# Changes to an antibody Fv modelled against UPF0122 protein DWB64_02470

The target was UPF0122 protein DWB64_02470 from Eubacteriales.

Target sequence: MIEKKLELTLLFDFYGELLTEKQEEVMSLYLIDDYGFVEIGENLSISRQAVYDKIKKSTKMLYDYEDRLGLVKRYNERQLKLMNVVSKLESLRAYQETDGLNDIIEEVQAILSL

Starting Fv, numbered sequentially along each chain: VH: QVQLVQSGAEVKKPGSSVKVSCKASGGIIVEFDVSWVRQAPGQGLEWMGWINSFPERLNYAQKFQGRVIITADESSNTAYMELNSLKSEDTAVYYCAKAKENNDPFVLYFGIGALDIWGQGTMVTVSS VL: DIVLTQTPLSLPVSLGDQASISCRSSQSENEILQRYLRHWYLQKPGQSPKLLIYKASSRASGVPDRFSGSGSGTDFTLKISRVEAEDLGVYFCSQGNLDGTLTFGAGTKLELK

In silico complex, binder last:
């Protein structure tokens, strides 16, 4: 399995439904199913170059949406703040553990997994 | 296994340009974040710039802005670094290097990844 | 622009010694975020640099567990618990920046006494 393209996958998760059906199909094969350009071209009966061009155009549209809406940026900022809170709680727990700290840490970690 | 193979050594005169190639095998160059790093004789590493194609982004170190052009060509599976208006202090070994893919959810905030695969280097000598 | 100050510039050792190399950034970042920005490389004579440590403390493939990375605030450190002959060479720290640039330290030459 080829490594996940995390940045594009986040953009696709937030904005993929704003792409055309054809663009969404190509990007899903590329990002979710982890197909290479040749495999996508065989699947869709188009050339390797046409696959590359469509991914390039779709990627530009995803970034254009993020430039306007900032949903991925806001998600990342929220995640960083919550991770910092967990780090501080873990430091406090190491100093003197109390029963309530474990429950709070677990709750914040559950929010991070959303 | 991804490998990066660079073009051969070059001897250039001041004021001219050099274009170093970096061909990928075992991977697709436009899927990588590719950096160019140089090392003058007996000196440390100096980052020059990088390119990625998804998204299409270029970033150059301020020192090289206006003199360096970094490109990637999907059809030949090759990245290029062109340095213009060469000076004697541009004498160095020039490396291309691929960034390690980042699987963490915060890629938009983390800058350039670690450089895990390096080309063999290309010596560029600038002398009058 | 971020500056990385690497110390020492030369580190003479005997084989089997513990070695410690430090890198100081001119700017502080969020403690969590800094972990993703900081890396270490080894360049042996006549070779390209090779990644040793990425994300402050993760060892690259094939790197022995005698290498470890750590750090907090503006400082990060590479330690070698027991120096072997193949560890000799020049070590570079690096830090990625949020503006999409990368900075290297000046290097530390690990060499025999």
């Amino acid at each position: 399995m080829i490594e996940k393209k995390l940045e594009l996958t986040l953009l696709f998760d937030f904005y993929g439904e704003l792409l055309t059906e054809k663009q969404e199909e190509v990007m899903s094969l590329y990002l979710i199913d982890d197909y290479g350009f040749v495999e996508i071209g065989e699947n869709l009966s188009i050339s390797r170059q046409a696959v590359y061009d469509k991914i390039k155009k779709s990627t530009k549209m995803l970034y254009d949406y993020e430039d306007r809406l900032g949903l991925v940026k806001r998600y990342n900022e929220r995640q960083l703040k919550l991770m910092n809170v967990v780090s501080k709680l873990e430091s406090l727990r190491a100093y003197q553990e109390t029963d309530g700290l474990n429950d709070i840490i677990e709750e914040v970690q559950a929010i991070l997994s959303l | 296994q991804v490998q990066l193979v660079q073009s051969g050594a070059e001897v250039k005169k001041p004021g001219s340009s050099v274009k170093v190639s970096c061909k990928a095998s075992g991977g697709i160059i436009v899927e990588f974040d590719v950096s160019w790093v140089r090392q003058a004789p007996g000196q440390g590493l100096e980052w020059m710039g990088w390119i990625n194609s998804f998204p299409e982004r270029l970033n150059y170190a301020q020192k090289f802005q206006g003199r360096v052009i970094i490109t990637a060509d999907e059809s030949s599976n090759t990245a290029y670094m062109e340095l213009n208006s060469l000076k004697s202090e541009d004498t160095a070994v020039y490396y291309c290097a691929k960034a390690k893919e980042n699987n963490d959810p915060f890629v938009l905030y983390f800058g350039i990844g670690a450089l895990d695969i390096w080309g063999q280097g290309t010596m560029v000598t600038v002398s009058s | 622009d971020i500056v990385l100050t690497q110390t020492p510039l030369s580190l003479p050792v005997s084989l089997g010694d513990q070695a410690s190399i430090s890198c100081r950034s001119s700017q502080s970042e969020n403690e969590i975020l800094q972990r993703y920005l900081r890396h270490w490389y080894l360049q042996k004579p006549g070779q390209s640099p090779k990644l040793l440590i990425y994300k402050a403390s993760s060892r690259a493939s094939g790197v022995p567990d005698r290498f470890s990375g750590s750090g907090s605030g503006t400082d990060f450190t590479l330690k070698i618990s027991r120096v072997e002959a193949e560890d000799l060479g020049v070590y570079f720290c690096s830090q990625g920046n949020l503006d999409g640039t990368l900075t290297f330290g000046a290097g530390t030459k690990l060499e025999l006494k």

Every gain, loss and lack of effect described here, like every structure, was computed rather than measured.

## Trial 1: heavy-chain N102E and light-chain N30T

Heavy-chain N102E altered a CDR-H3 residue that grazed target L6, and light-chain N30T a CDR-L1 residue that grazed target N84. The pair was predicted to diminish binding, so the starting design remained the parent. The variant could not be placed reliably on the target, and the faint original contacts did not explain the loss.

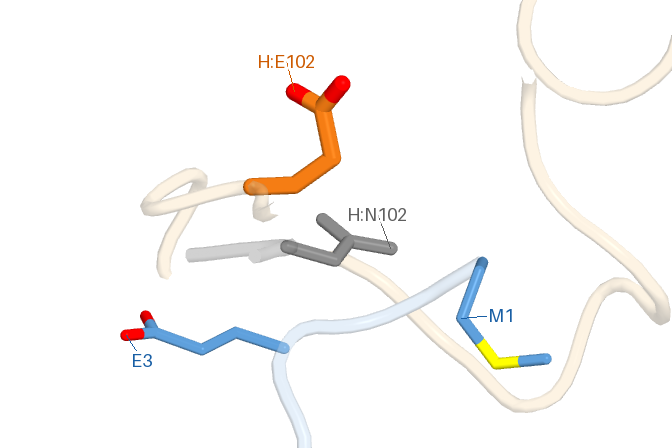
Heavy-chain N102E is shown with target M1 and E3, with the old side chain gray, the new one orange and target residues blue. Only one of the repeated predictions is pictured each time, with dashes for its possible hydrogen bonds; the discussion ignores those that don't recur across predictions.

## Trial 2: heavy-chain I28S/L108M

Before I28S/L108M, heavy-chain I28 in CDR-H1 rested against target F37, and L108 in CDR-H3 against target E7 and V72. The variant scored about level with the parent and was not kept. Serine made no lasting contact, while methionine retained the leucine's partners and reached target L11. Either both changes mattered little or their effects cancelled.

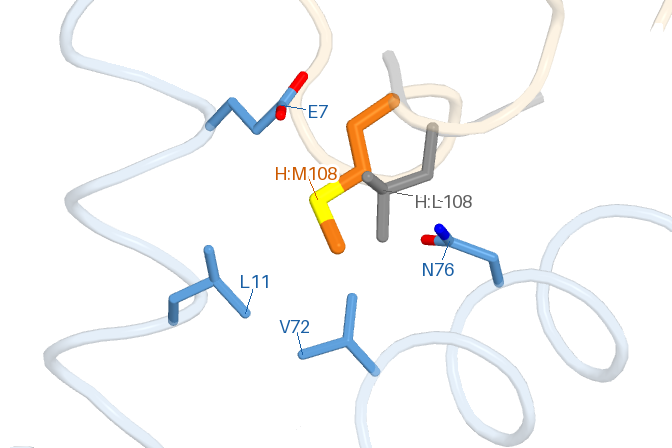
Heavy-chain L108M is shown with target E7, L11, V72 and N76.

## Trial 3: heavy-chain E101P

E101P removed a CDR-H3 glutamate that lay against the similarly charged target E3. Predicted binding was essentially unchanged, and the parent stood. Proline contacted target M1 and I2, but heavy-chain F106 lost target Q79, and heavy-chain Y109 lost its packing and backbone hydrogen bond with target K73. These losses may have offset any relief of repulsion.

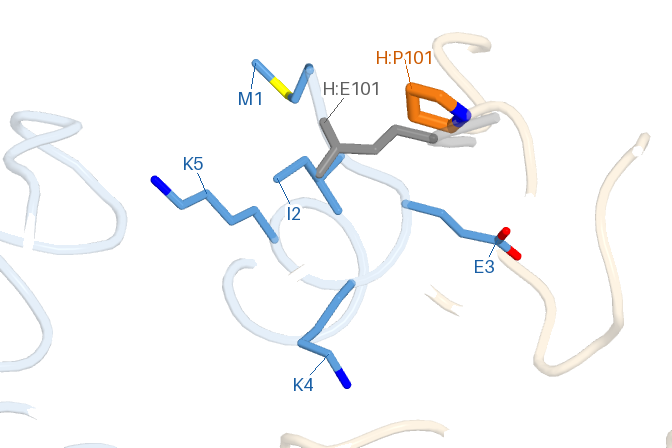
Heavy-chain E101P is shown with target residues M1 through K5.

## Trial 4: heavy-chain E31D/F106P

E31D shortened a CDR-H1 side chain hydrogen-bonded to target Y30, and F106P removed a CDR-H3 ring lying across target N76, Q79, L80 and M83. The variant was inferior by the score and was dropped. No dependable binding pose emerged. Proline offers less surface than phenylalanine and constrains the backbone, which may have disrupted the loop, although neither change was tested alone.

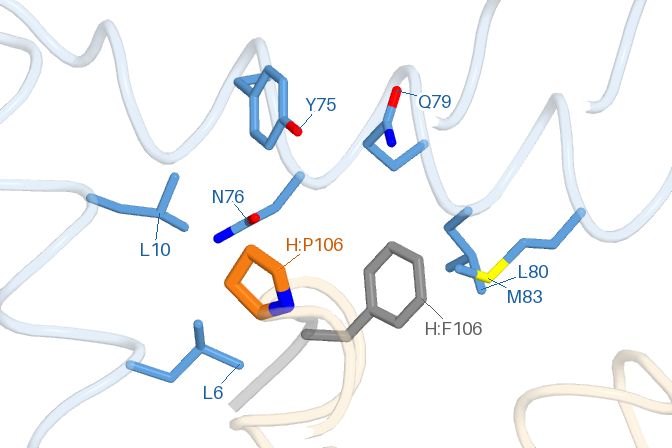
Heavy-chain F106P is shown with target residues including N76, Q79, L80 and M83.

## Trial 5: light-chain N30L/I32Q

N30L/I32Q altered CDR-L1, where N30 brushed target N84 and I32 contacted target M83. The effect on predicted binding was neutral, and the parent was retained. Leucine found no consistent partner, glutamine only skimmed target L80 and N84, and heavy-chain Y109 lost its hydrogen bond to target K73. The isoleucine contact apparently contributed little in this parent.

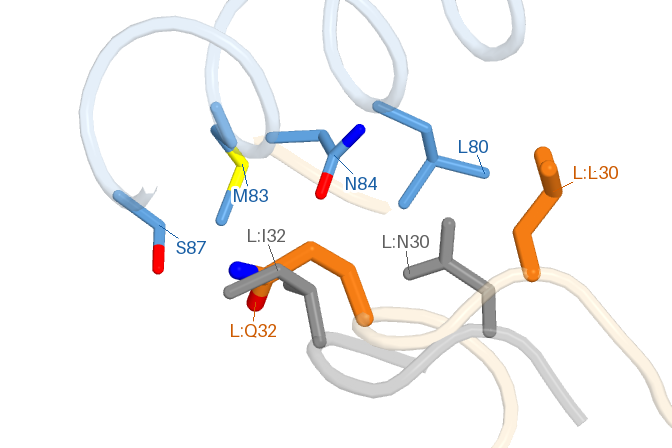
Light-chain N30L/I32Q is shown with target L80, M83, N84 and S87.

## Trial 6: heavy-chain P55A

P55A replaced a CDR-H2 proline that sat against target Y63. This single change was predicted to boost binding, and the variant became the parent.

Alanine still touched target Y63, but the pose shifted. Heavy-chain F32 gained contact with target E3, heavy-chain F54 reached target I2, and heavy-chain E56 formed a salt bridge with target K60. Meanwhile, heavy-chain V30 and F54 left target F37, and heavy-chain E31 lost its bond to target Y30. Releasing proline's backbone constraint probably let the loops settle more favorably near the target's N-terminus.

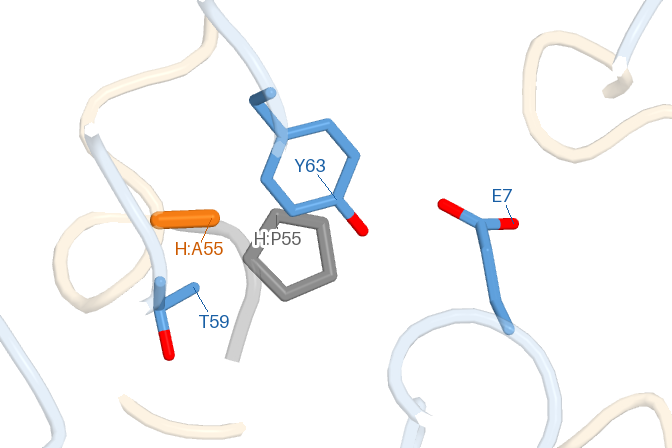
Heavy-chain P55A is shown with target E7, T59 and Y63.

## Trial 7: heavy-chain E31S and light-chain S58N

Heavy-chain E31S replaced a glutamate now hydrogen-bonded to the backbone of target M1, while light-chain S58N altered a CDR-L2 residue with no persistent target contact. The pair was superior by the score, and both changes were carried forward.

Serine kept the bond to target M1, packed against target I2 and made a backbone-to-backbone hydrogen bond with target E3. Heavy-chain F106 gained contact with target L80, although heavy-chain E101 came close to the negative charge of target E3. A small, neutral residue may have allowed the two backbones to approach. The new light-chain asparagine remained unengaged, making serine the likelier contributor, though its effect was not isolated.

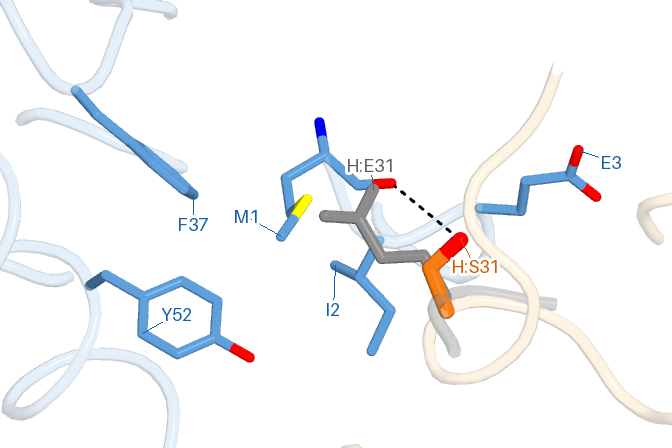
Heavy-chain E31S is shown with target M1, I2, E3, F37 and Y52.

## Trial 8: heavy-chain N52F/L108I

N52F/L108I changed a CDR-H2 asparagine touching target K4 and the CDR-H3 leucine touching target E7, L11 and V72. Together they were predicted to boost binding greatly, giving a new parent.

Phenylalanine spanned target I2, K4 and Y63, while isoleucine kept the same partners as leucine. The ring plausibly helped by covering nonpolar surface, including the hydrocarbon portion of the lysine. A better fit of the β-branched isoleucine could also have contributed.

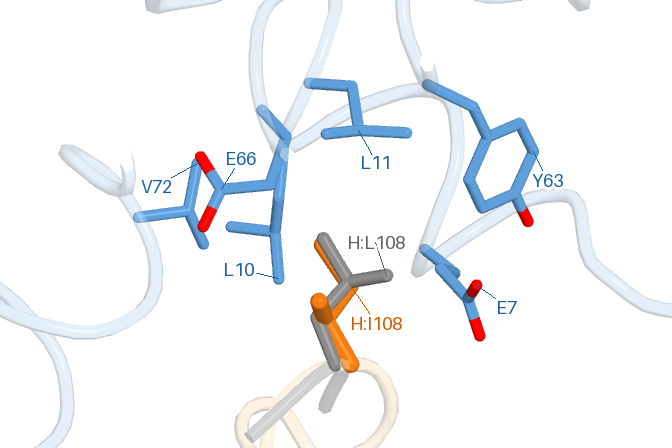
Heavy-chain L108I is shown with target residues including E7, L10, L11 and V72.

## Trial 9: heavy-chain F52R and light-chain I32L

Heavy-chain F52R removed the ring contacting target I2, K4 and Y63, and light-chain I32L reshaped a side chain contacting target L80 and M83. By the score, the result was far inferior, and it was discarded.

Arginine formed a salt bridge with target E7, but lost target I2 and Y63 and put positive charge beside target K4. Leucine retained only target L80. Since light-chain position 32 had tolerated an earlier substitution, lost packing and repulsion at the arginine seemed the more probable cause.

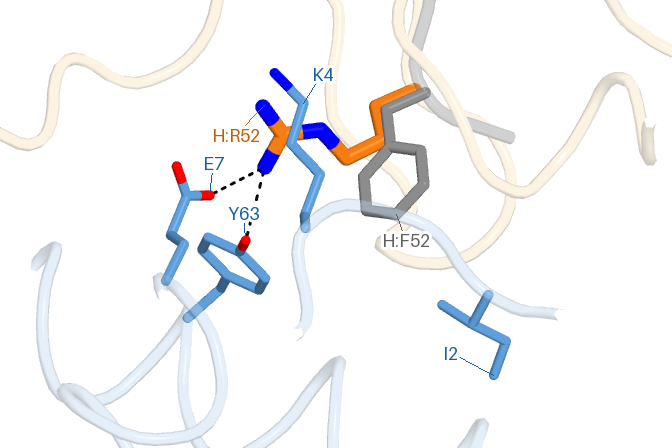
Heavy-chain F52R is shown with target I2, K4, E7 and Y63.

## Trial 10: heavy-chain D33V

D33V replaced a CDR-H1 aspartate that formed a salt bridge with target K4. It was predicted to diminish binding sharply and was not adopted. Valine scarcely reached the lysine, suggesting that a small nonpolar side chain could not make up for the charge pair.

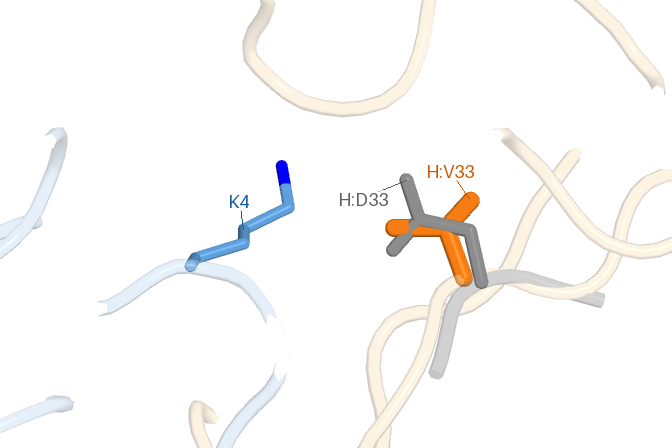
Heavy-chain D33V is shown with target K4.

## Trial 11: heavy-chain D33W

D33W exchanged the same partner of target K4 for a large aromatic residue. This variant was also far inferior by the score, leaving the parent in place.

Tryptophan lay against target Y63, heavy-chain E74 paired with target K56, and heavy-chain N102 hydrogen-bonded to target E7. However, the salt bridge to target K4 disappeared, as did the heavy-chain S31 backbone bond and F32 contact with target E3, and the heavy-chain F52 contact with target I2. Both substitutions thus pointed to the aspartate as an anchor for the target's N-terminal segment.

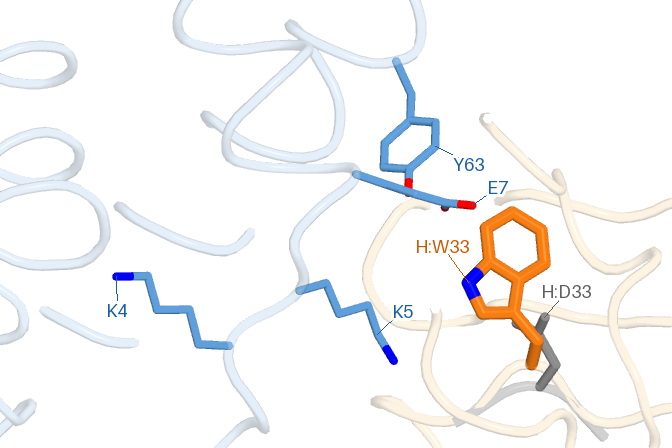
Heavy-chain D33W is shown with target K4, K5, E7 and Y63.

## Trial 12: heavy-chain F54Y/I108L

F54Y added a hydroxyl to a CDR-H2 ring nestled among target I2, Y52, I55, K56 and T59, while I108L restored leucine beside target E7, L11 and V72. The combination was predicted to diminish binding and was set aside.

Both residues kept their partners, and tyrosine added hydrogen bonds to the backbone of target Y52 and K56, so the contacts did not account for the decline. The cost of stripping water from the hydroxyl, or a poorer leucine fit, may have been responsible.

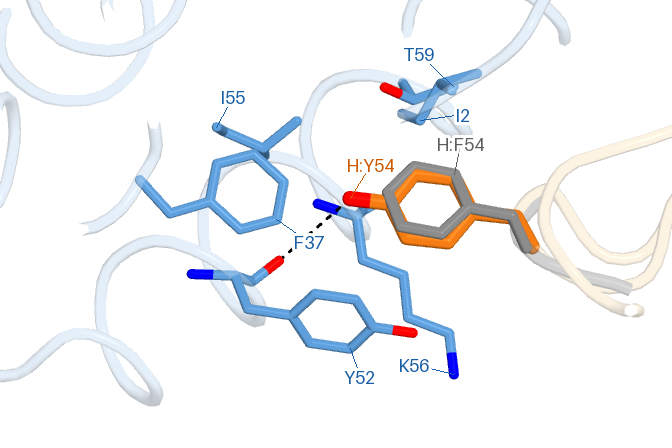
Heavy-chain F54Y is shown with target I2, F37, Y52, I55, K56 and T59.

## Trial 13: heavy-chain R57W

R57W replaced a CDR-H2 arginine that lay along target Y63 and formed a salt bridge with target D67. The parent proved far superior by the score and was retained. Tryptophan touched both residues but could not pair with the charge. That loss probably outweighed new contacts from heavy-chain E74 to target K56 and heavy-chain Y109 to target E66.

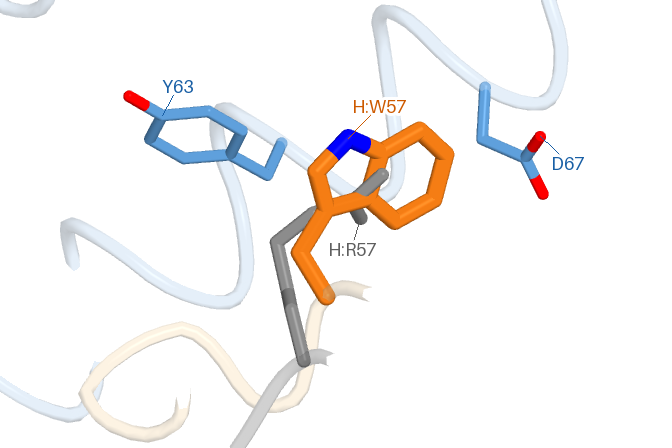
Heavy-chain R57W is shown with target Y63 and D67.

## Trial 14: heavy-chain F54D/F106Y

F54D/F106Y altered two rings, the first contacting target I2, Y52, I55, K56 and T59, and the second target N76, L80 and M83. The pair was predicted to diminish binding severely and was rejected. Modelling gave no trustworthy pose. Placing a short, charged aspartate in a partly nonpolar site was a plausible cause, but a penalty from the tyrosine could not be excluded.

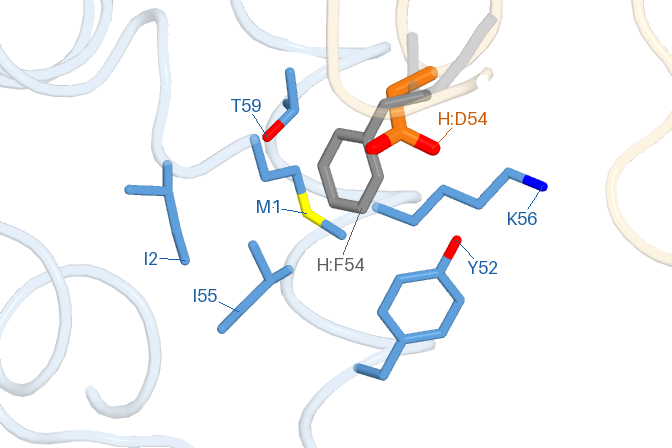
Heavy-chain F54D is shown with target M1, I2, Y52, I55, K56 and T59.

## Trial 15: heavy-chain D104Y

D104Y changed a CDR-H3 residue in marginal contact with target L6. Predicted binding stayed about the same, and the change was not kept. Tyrosine made no sustained target contact, and although a few contacts shifted elsewhere, the position appeared peripheral.

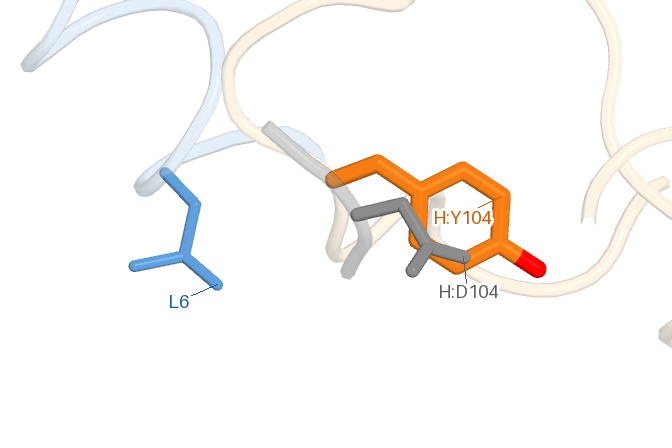
Heavy-chain D104Y is shown with target L6.

## Final design and interface preferences

The best design came from trial 8 and carried heavy-chain E31S/N52F/P55A/L108I with light-chain S58N. It was far superior to the starting Fv by the score, and its interface was predicted with moderate confidence.

Final Fv: VH: QVQLVQSGAEVKKPGSSVKVSCKASGGIIVSFDVSWVRQAPGQGLEWMGWIFSFAERLNYAQKFQGRVIITADESSNTAYMELNSLKSEDTAVYYCAKAKENNDPFVIYFGIGALDIWGQGTMVTVSS VL: DIVLTQTPLSLPVSLGDQASISCRSSQSENEILQRYLRHWYLQKPGQSPKLLIYKASNRASGVPDRFSGSGSGTDFTLKISRVEAEDLGVYFCSQGNLDGTLTFGAGTKLELK

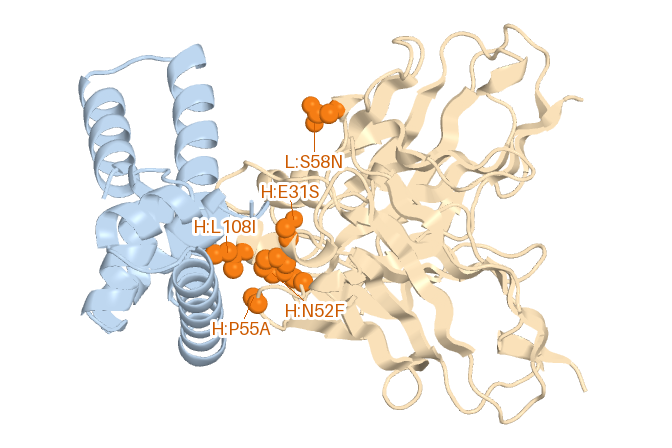
The final complex is shown with the target pale blue, the binder pale orange and side chains that differ from the start as orange spheres.

The predictions favored a binder that held the target's N-terminal segment and nearby helices mainly through the heavy chain. Single changes gave the clearest evidence, supporting an acidic residue at heavy-chain 33 for target K4, a basic one at heavy-chain 57 for target D67, and alanine over proline at heavy-chain 55.

Paired changes suggested a small polar residue at heavy-chain 31 beside target M1 to E3, and phenylalanines at heavy-chain 52 and 54 around target I2 and the helical surface from Y52 to Y63. They were also consistent with keeping heavy-chain F106 against target L80 and M83, and heavy-chain I108 against target L11 and V72.

The predictions disfavored trading the salt bridges at heavy-chain 33 or 57 for nonpolar contact and, less certainly, putting charge at heavy-chain 52 or 54. Added contacts elsewhere did not rescue variants that gave up those charge pairs or that aromatic packing.